User: How does an antibody grip a site where lysines and an arginine mingle with acidic side chains, exposed backbone and a few hydrophobic residues? The target is the phage tail tape measure protein from Ligilactobacillus saerimneri, possibly just one domain of it.

Target sequence: MDTGLRKVINSLVSAVKNIDNKNSVLGKLGIRKNEIVDANGNLKSLTDITGVLNKYTQDMNRAEKNAVLNALDYFCYLFFGKIL

Starting antibody Fv: VH: EVQLQESGPSLVKPSQTLSLTCSVTGDSITSDEWSWIRKFPGNKLEYMGYINFYGKTYYHPSLKSRISITRDTSKNQHYLQLSSVTTEDTATYYCANGDFEYWGEGTLVTVSA VL: DIVLTQSPATLSVTPGDSVSLSCRASQSVLDDLHWYQQKSHESPRLLIKYASQLESGIPSRFSGSGSGTDFTLSINSVETEDFGMYFCQQSFATPATFGGGTKLEIK

Co-folded model of the target and the binder:
């Protein structure tokens, strides 16, 4: 398992803890909890989460996407910045 | 205090487009997510969609082909357009903020030939 | 869509009675369940957020409990101003959905 992926997963777990705060990064995007966690509260796959992040950021320019990803976490910026 | 007010026509004919305005005072519309909800005869509430902090919109799948939510940050207003209406679209229409703390007064829109 | 089923549809009580209103979700919504009051000719008013958190300015006679699929709104010692409609709403899944409502009326 890639150590970088573990850091991304940990960062996403932390971001999910704040999703109910409308001023959080995920809250401001308007992401609904069921899109990133299942009915037991467990994080969905990185493939699913990448699709969700794309859905909510696809109309942003590069600077805006980078600002959102960097606000989540530095490792999320590195990982998703290559994909989104 | 944050206040929301819906405005628009109270009567719309079938096949026309329903257009409503939500005017927001007491806060900037870029500081929240903004939603449209409607209440049908018989007290059934339906969430229609929202526009997020960044101006990105998300719609109820059943309305996706007919609905448009937009905003004008200079007027501090957001708008609902629902095309190709039928009598089944007769409802009281509300705007609300993202966590539904603040609601407009509601406006009854009747769709009738 | 997540269906929220409220029961009873109508609850007839005398002021001073304590009551409980039920909301059941077709699948787990964790604690993302909120309660609203709507009186005739008024907009909905948020009472309880996230199953049990009392909204600022709401009297302490209102309380909420539950998680997952089964939720309860309780009113301790109903006052005359409490009569009206009560709705639950889930914010866990898109689209957000509302229950069918419970009418609280004077006996």
């Amino acid at each position: 398992m890639d150590t970088g992926l573990r850091k991304v997963i940990n960062s996403l777990v932390s971001a999910v803890k704040n999703i109910d705060n409308k001023n959080s990064v995920l809250g401001k995007l308007g992401i609904r909890k069921n899109e990133i966690v299942d009915a037991n509260g467990n994080l969905k796959s990185l493939t699913d989460i990448t699709g969700v992040l794309n859905k909510y950021t696809q109309d942003m320019n590069r600077a805006e996407k980078n600002a959102v990803l960097n606000a989540l976490d530095y490792f999320c910026y590195l990982f998703f910045g290559k994909i989104l | 205090e944050v206040q929301l007010q819906e405005s628009g026509p109270s009567l719309v004919k079938p096949s026309q487009t329903l257009s409503l305005t939500c005017s927001v005072t007491g806060d900037s519309i870029t500081s929240d997510e903004w939603s449209w909800i409607r209440k049908f005869p018989g007290n059934k509430l339906e969430y229609m969609g929202y526009i997020n902090f960044y101006g990105k919109t998300y719609y109820h799948p059943s309305l996706k082909s007919r609905i448009s939510i937009t905003r004008d940050t200079s007027k501090n207003q957001h708008y609902l357009q629902l095309s190709s209406v039928t009598t089944e679209d007769t409802a009281t229409y509300y705007c609300a903020n993202g966590d539904f703390e603040y609601w407009g007064e509601g406006t009854l829109v009747t769709v009738s030939a | 869509d997540i269906v929220l089923t409220q029961s009873p549809a109508t609850l007839s009580v005398t002021p001073g009675d304590s009551v409980s209103l039920s909301c059941r979700a077709s699948q787990s919504v964790l604690d993302d369940l909120h309660w609203y009051q709507q009186k005739s000719h008024e907009s909905p008013r948020l009472l309880i957020k996230y199953a049990s958190q009392l909204e600022s300015g709401i009297p302490s006679r209102f309380s909420g409990s539950g998680s997952g699929t089964d939720f309860t709104l309780s009113i301790n010692s109903v006052e005359t101003e409490d009569f009206g409609m009560y709705f639950c709403q889930q914010s866990f899944a898109t689209p957000a959905t509302f229950g069918g409502g419970t009418k609280l009326e004077i006996k």

Advisor: It has to balance charge pairing and packing against the cost of stripping water from polar groups. Every structure and binding outcome here is computed, not measured. H: and L: mark the antibody's heavy and light chains, target residues have no prefix, and numbering is sequential along each chain. Each candidate is built on, and compared with, the best design so far, the incumbent.

User: Would L:D32L with L:T94D help or hurt the interaction?

Advisor: Hurt, by prediction. In CDR-L3, L:D94 adds a salt bridge to threonine's packing against R32. In CDR-L1, leucine removes a like-charge encounter with D20 but gives up the salt bridge to K33, which may be the greater cost.

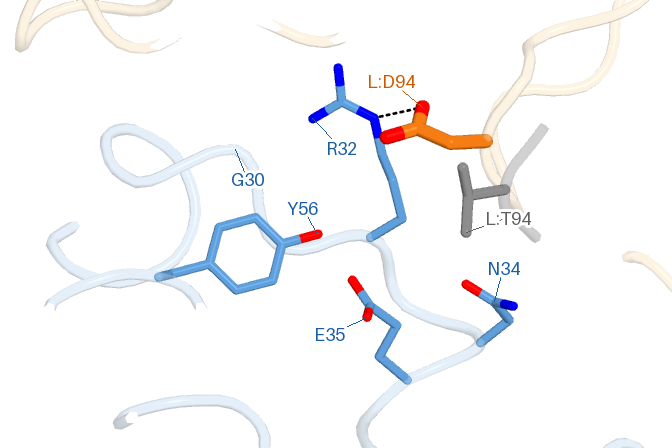
Close-up of L:T94D near R32, N34 and E35, with the old side chain gray, the new one orange and target residues blue. The close-ups each come from a single predicted structure, whose polar contacts are dashed; only those that persist from model to model count as bonds in the text.

User: What's the binding outcome of H:F53N with L:A93G?

Advisor: A large predicted reduction. H:F53 in CDR-H2 lay against K22 and K28, and L:A93 against N34. Both changes remove nonpolar surface, but the candidate has no reliable pose to show which matters.

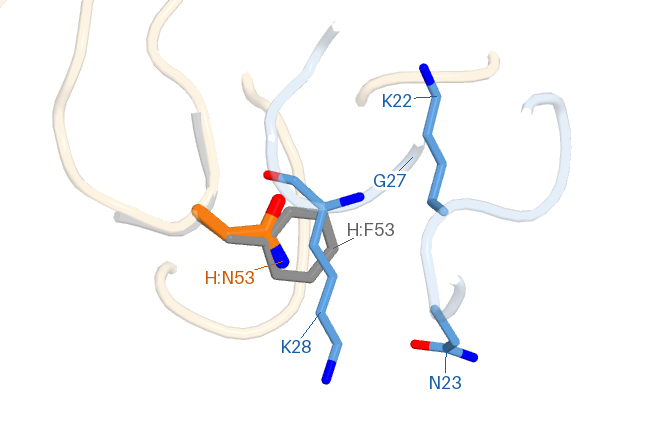
Close-up of H:F53N near K22, N23 and K28.

User: Is H:Y54W with L:S91Q better, worse or a tie?

Advisor: Far worse, as modelled. Tryptophan in CDR-H2 keeps tyrosine's contacts with L29 and M60, trading K28 for E64 and V68. Glutamine, like serine, only grazes R32. Added bulk may be awkward, but the contacts don't explain so large a drop.

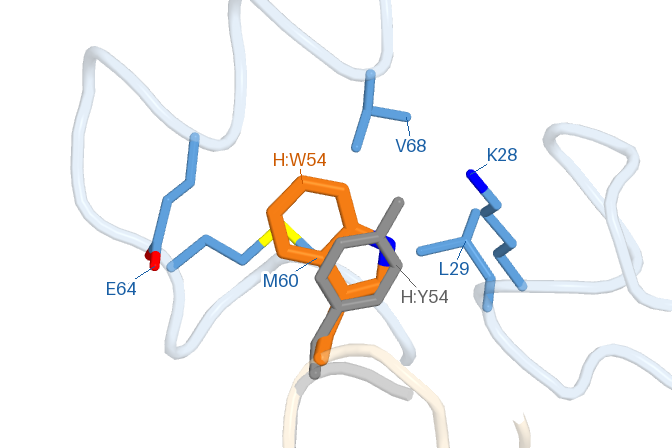
Close-up of H:Y54W near L29, M60, E64 and V68.

User: Does L:T94D with L:A96L bind more tightly or more loosely?

Advisor: More tightly, by prediction, so it becomes the incumbent. L:D94 again pairs with R32, and leucine packs against that arginine where alanine made no steady contact. L:D31 also gains a salt bridge to K33. Offering arginine both a countercharge and a nonpolar flank plausibly helps.

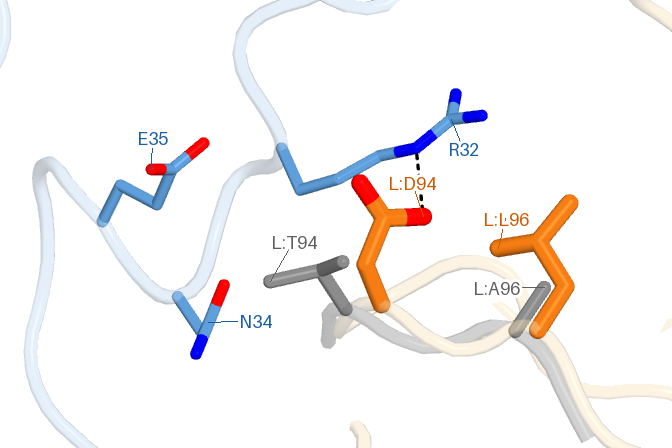
Close-up of L:T94D and L:A96L near R32, N34 and E35.

User: Is H:D99G with L:A93L predicted to strengthen or weaken binding?

Advisor: To weaken it greatly. H:D99 in CDR-H3 formed a salt bridge with K22, which glycine cannot, and leucine might crowd N34 where alanine fitted. No dependable pose emerges to separate these possibilities.

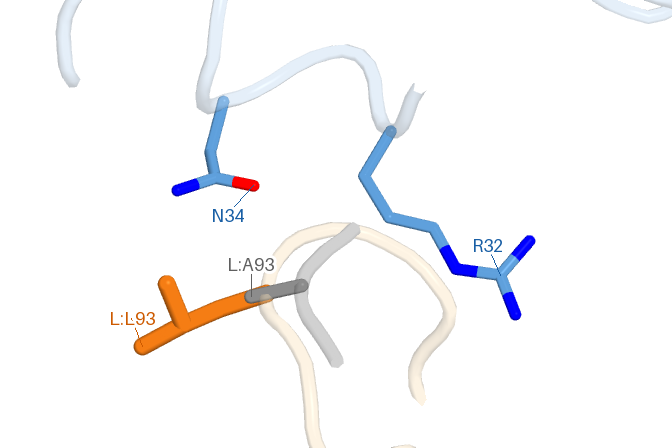
Close-up of L:A93L near R32 and N34.

User: Would H:E33D with L:D94T help or hurt?

Advisor: Hurt badly, the prediction says. H:E33 in CDR-H1 and L:D94 both formed salt bridges with R32. Shortening one acid and removing the other may leave the arginine without a partner, though the pose is too uncertain to tell.

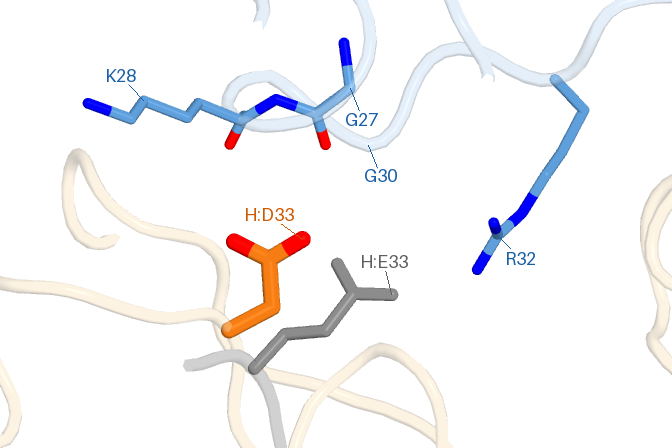
Close-up of H:E33D near K28, G30 and R32.

User: What comes of H:D32M with L:A93P?

Advisor: A large reduction in predicted binding, with no trustworthy pose. Methionine cannot keep H:D32's salt bridge to K22, and proline could distort CDR-L3 beside N34. Every replacement of L:A93 so far accompanies a steep fall, but always alongside another change.

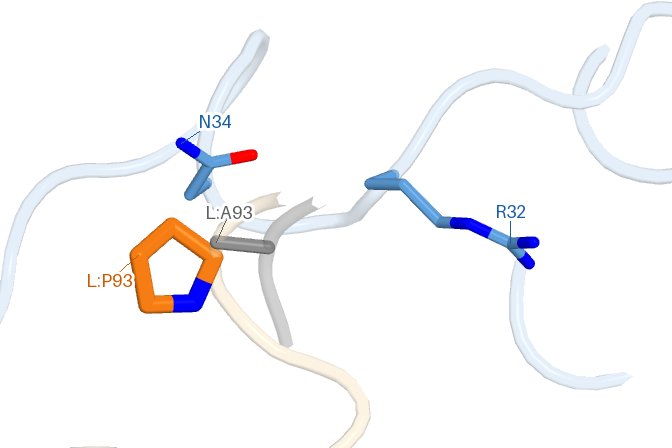
Close-up of L:A93P near R32 and N34, with the variant laid onto the earlier design's pose.

User: Better, worse or tie for H:E33L with L:Y50H?

Advisor: Better, as computed, and this is the new incumbent. Leucine gives up the salt bridge to R32 and brushes the stretch from G27 to G30. Histidine in CDR-L2 packs against D20, as tyrosine did. Meanwhile, framework H:Y47 hydrogen-bonds to R32, H:N52 packs against L29, and H:F53 gains a backbone hydrogen bond with K28, although H:D99 loses K22. With L:D94 serving R32, a second acid may be dispensable, but neither change can take sole credit.

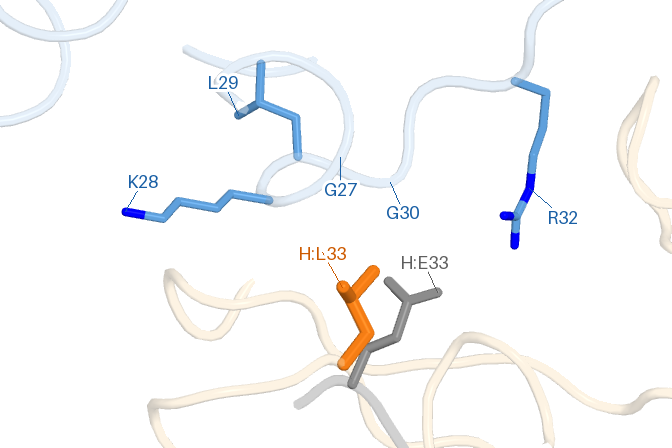
Close-up of H:E33L near G27, K28, L29, G30 and R32.

User: Does H:D32E with L:L30F bind more tightly or more loosely?

Advisor: Neither; predicted binding is about the same, so the incumbent stays. Glutamate loses the salt bridge and only skims K22, while phenylalanine in CDR-L1 turns leucine's glancing contacts into packing against N40 and G41. Gains and losses may cancel.

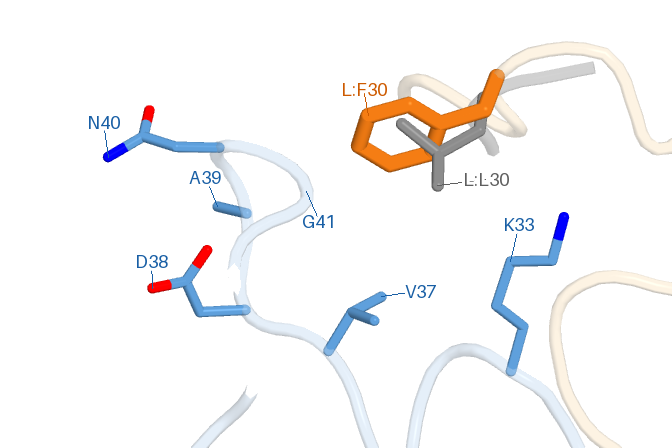
Close-up of L:L30F near K33, N40 and G41.

User: Should H:L33F with H:Y54F strengthen or weaken binding?

Advisor: It is predicted to weaken it. H:F33 presses against G27, K28 and G30, and H:F54 trades E64 for V68. However, H:Y47 loses its hydrogen bond to R32, and H:Y50 and H:N52 lose packing against G30 and L29. The ring at H:33 may displace its neighbors.

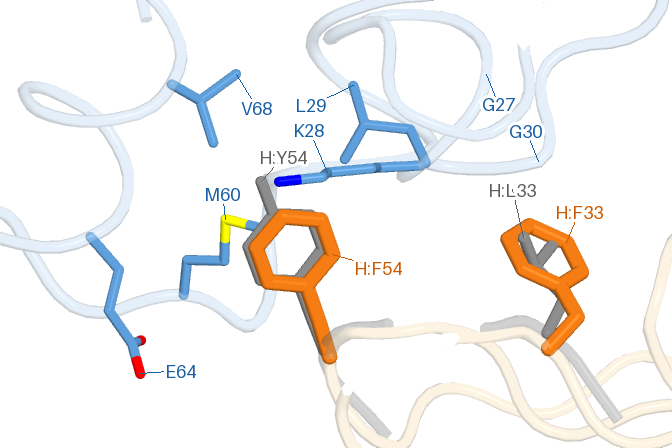
Close-up of H:Y54F and H:L33F near G27, K28, L29, G30 and M60.

User: Would H:L33Y with H:Y54N help or hurt?

Advisor: Hurt greatly, in the model. H:Y33 rests on G30, asparagine keeps none of H:Y54's contacts steadily, and H:F53's backbone bond with K28 disappears. This again suggests that a ring fits poorly at H:33, though the change at H:54 could contribute.

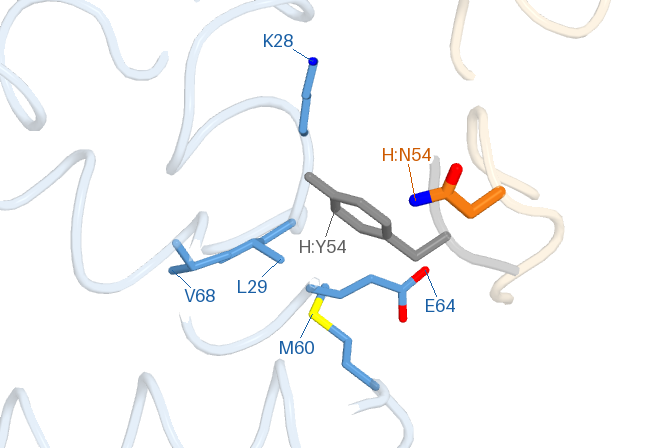
Close-up of H:Y54N near K28, L29, M60 and E64.

User: What's the outcome of H:Y50I with H:Y54L?

Advisor: A predicted reduction. Isoleucine loses H:Y50's packing and hydrogen bond at G30, and merely grazes R32. Leucine retains only M60 among H:Y54's partners. Glycine leaves its backbone accessible, so losing the hydroxyl that reaches it is a plausible cost.

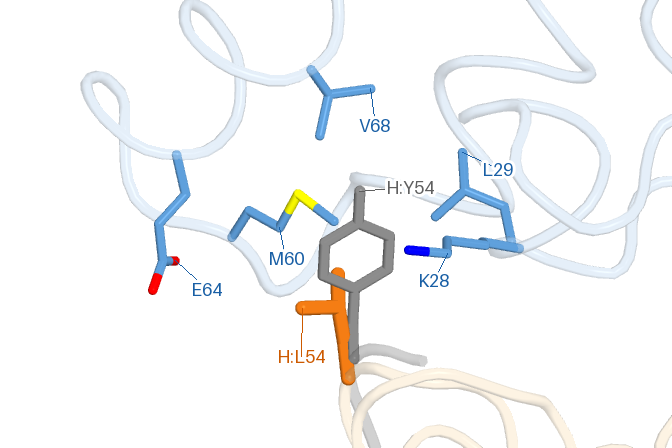
Close-up of H:Y54L near K28, L29 and M60.

User: How would you tag H:L33E with L:L96Q: better, worse or tie?

Advisor: Worse, by prediction. Glutamate restores its salt bridge to R32, but glutamine gives up leucine's packing there, and H:Y47 loses its hydrogen bond. The extra charge pair apparently does not make up for what is lost around the arginine.

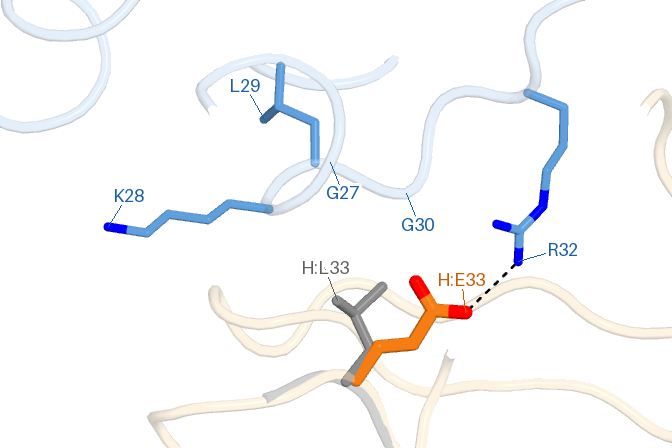
Close-up of H:L33E near K28, G30 and R32.

User: Is binding tighter or looser with L:S91D and L:F92V?

Advisor: Far looser, as modelled. Aspartate, like serine, hardly reaches R32, so it may pay for shedding water without gaining a salt bridge. Valine keeps the backbone hydrogen bonds with K33 and N34 but loses phenylalanine's packing against both. Either change could be responsible.

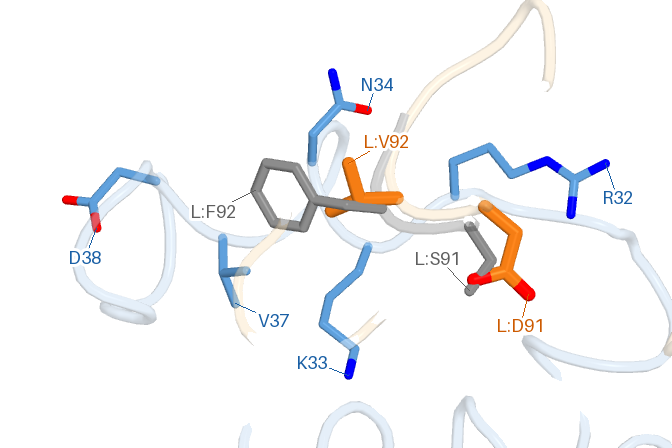
Close-up of L:F92V and L:S91D near R32, K33 and N34.

User: Is H:Y54S with L:L30P expected to strengthen or weaken binding?

Advisor: Neither; predicted binding stays about the same, and the incumbent remains. Serine keeps only a faint touch on M60, and proline one on A39. New contacts from H:S31 and H:L33 to K28, and from H:F53 to L29, may compensate. A ring at H:54 therefore seems optional, which casts more suspicion on its partner changes in earlier candidates.

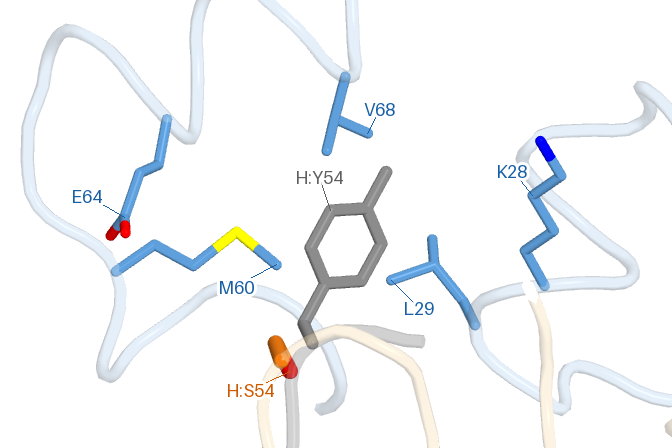
Close-up of H:Y54S near K28, L29 and M60.

User: Would H:F53V with H:Y54F help or hurt?

Advisor: Neither, really, by prediction. Valine keeps the packing and backbone bond with K28 but loses K22, as does H:D32. H:F54 trades K28 for V68, and L:H50 gains a hydrogen bond to D20. Direct contact with K22 from these positions looks negotiable.

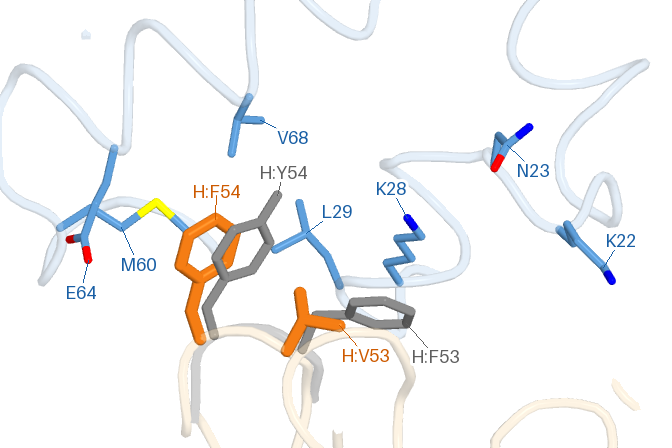
Close-up of H:Y54F and H:F53V near K22, K28, L29 and M60.

User: Which design comes out best overall?

Advisor: The incumbent carrying H:E33L, L:Y50H, L:T94D and L:A96L. It is predicted to bind far better than the start, with a confidently modelled interface.

Final sequences: VH: EVQLQESGPSLVKPSQTLSLTCSVTGDSITSDLWSWIRKFPGNKLEYMGYINFYGKTYYHPSLKSRISITRDTSKNQHYLQLSSVTTEDTATYYCANGDFEYWGEGTLVTVSA VL: DIVLTQSPATLSVTPGDSVSLSCRASQSVLDDLHWYQQKSHESPRLLIKHASQLESGIPSRFSGSGSGTDFTLSINSVETEDFGMYFCQQSFADPLTFGGGTKLEIK

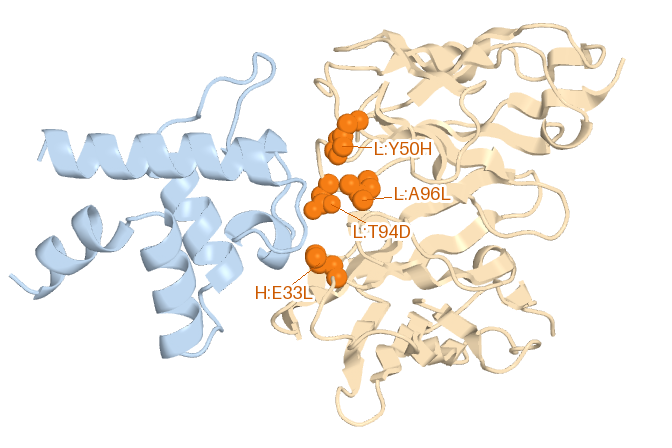
The whole final complex, with the target pale blue, the binder pale orange and side chains that differ from the start as orange spheres.

User: What does this target want from a binder?

Advisor: The predictions favor surrounding R32 with mixed chemistry: an acid at L:94, a leucine at L:96 and a hydrogen bond from H:Y47. They also favor acids at L:31 and L:32 for K33, the ring of L:F92 against K33 and N34, and small residues at L:91 and L:93. Along K28 to G30, the favored arrangement has leucine at H:33, backbone-directed hydrogen bonds from H:Y50 and H:N52, and a nonpolar side chain at H:53. Histidine at L:50 sits against D20, while H:54 and L:30 tolerate varied side chains, and H:32 accepts either acid.

The predictions argue against rings at H:33, replacing L:S91 or L:A93, stripping R32 or K33 of acidic partners, and trading packing for an extra salt bridge. Because the changes come in pairs, each of these preferences remains an inference.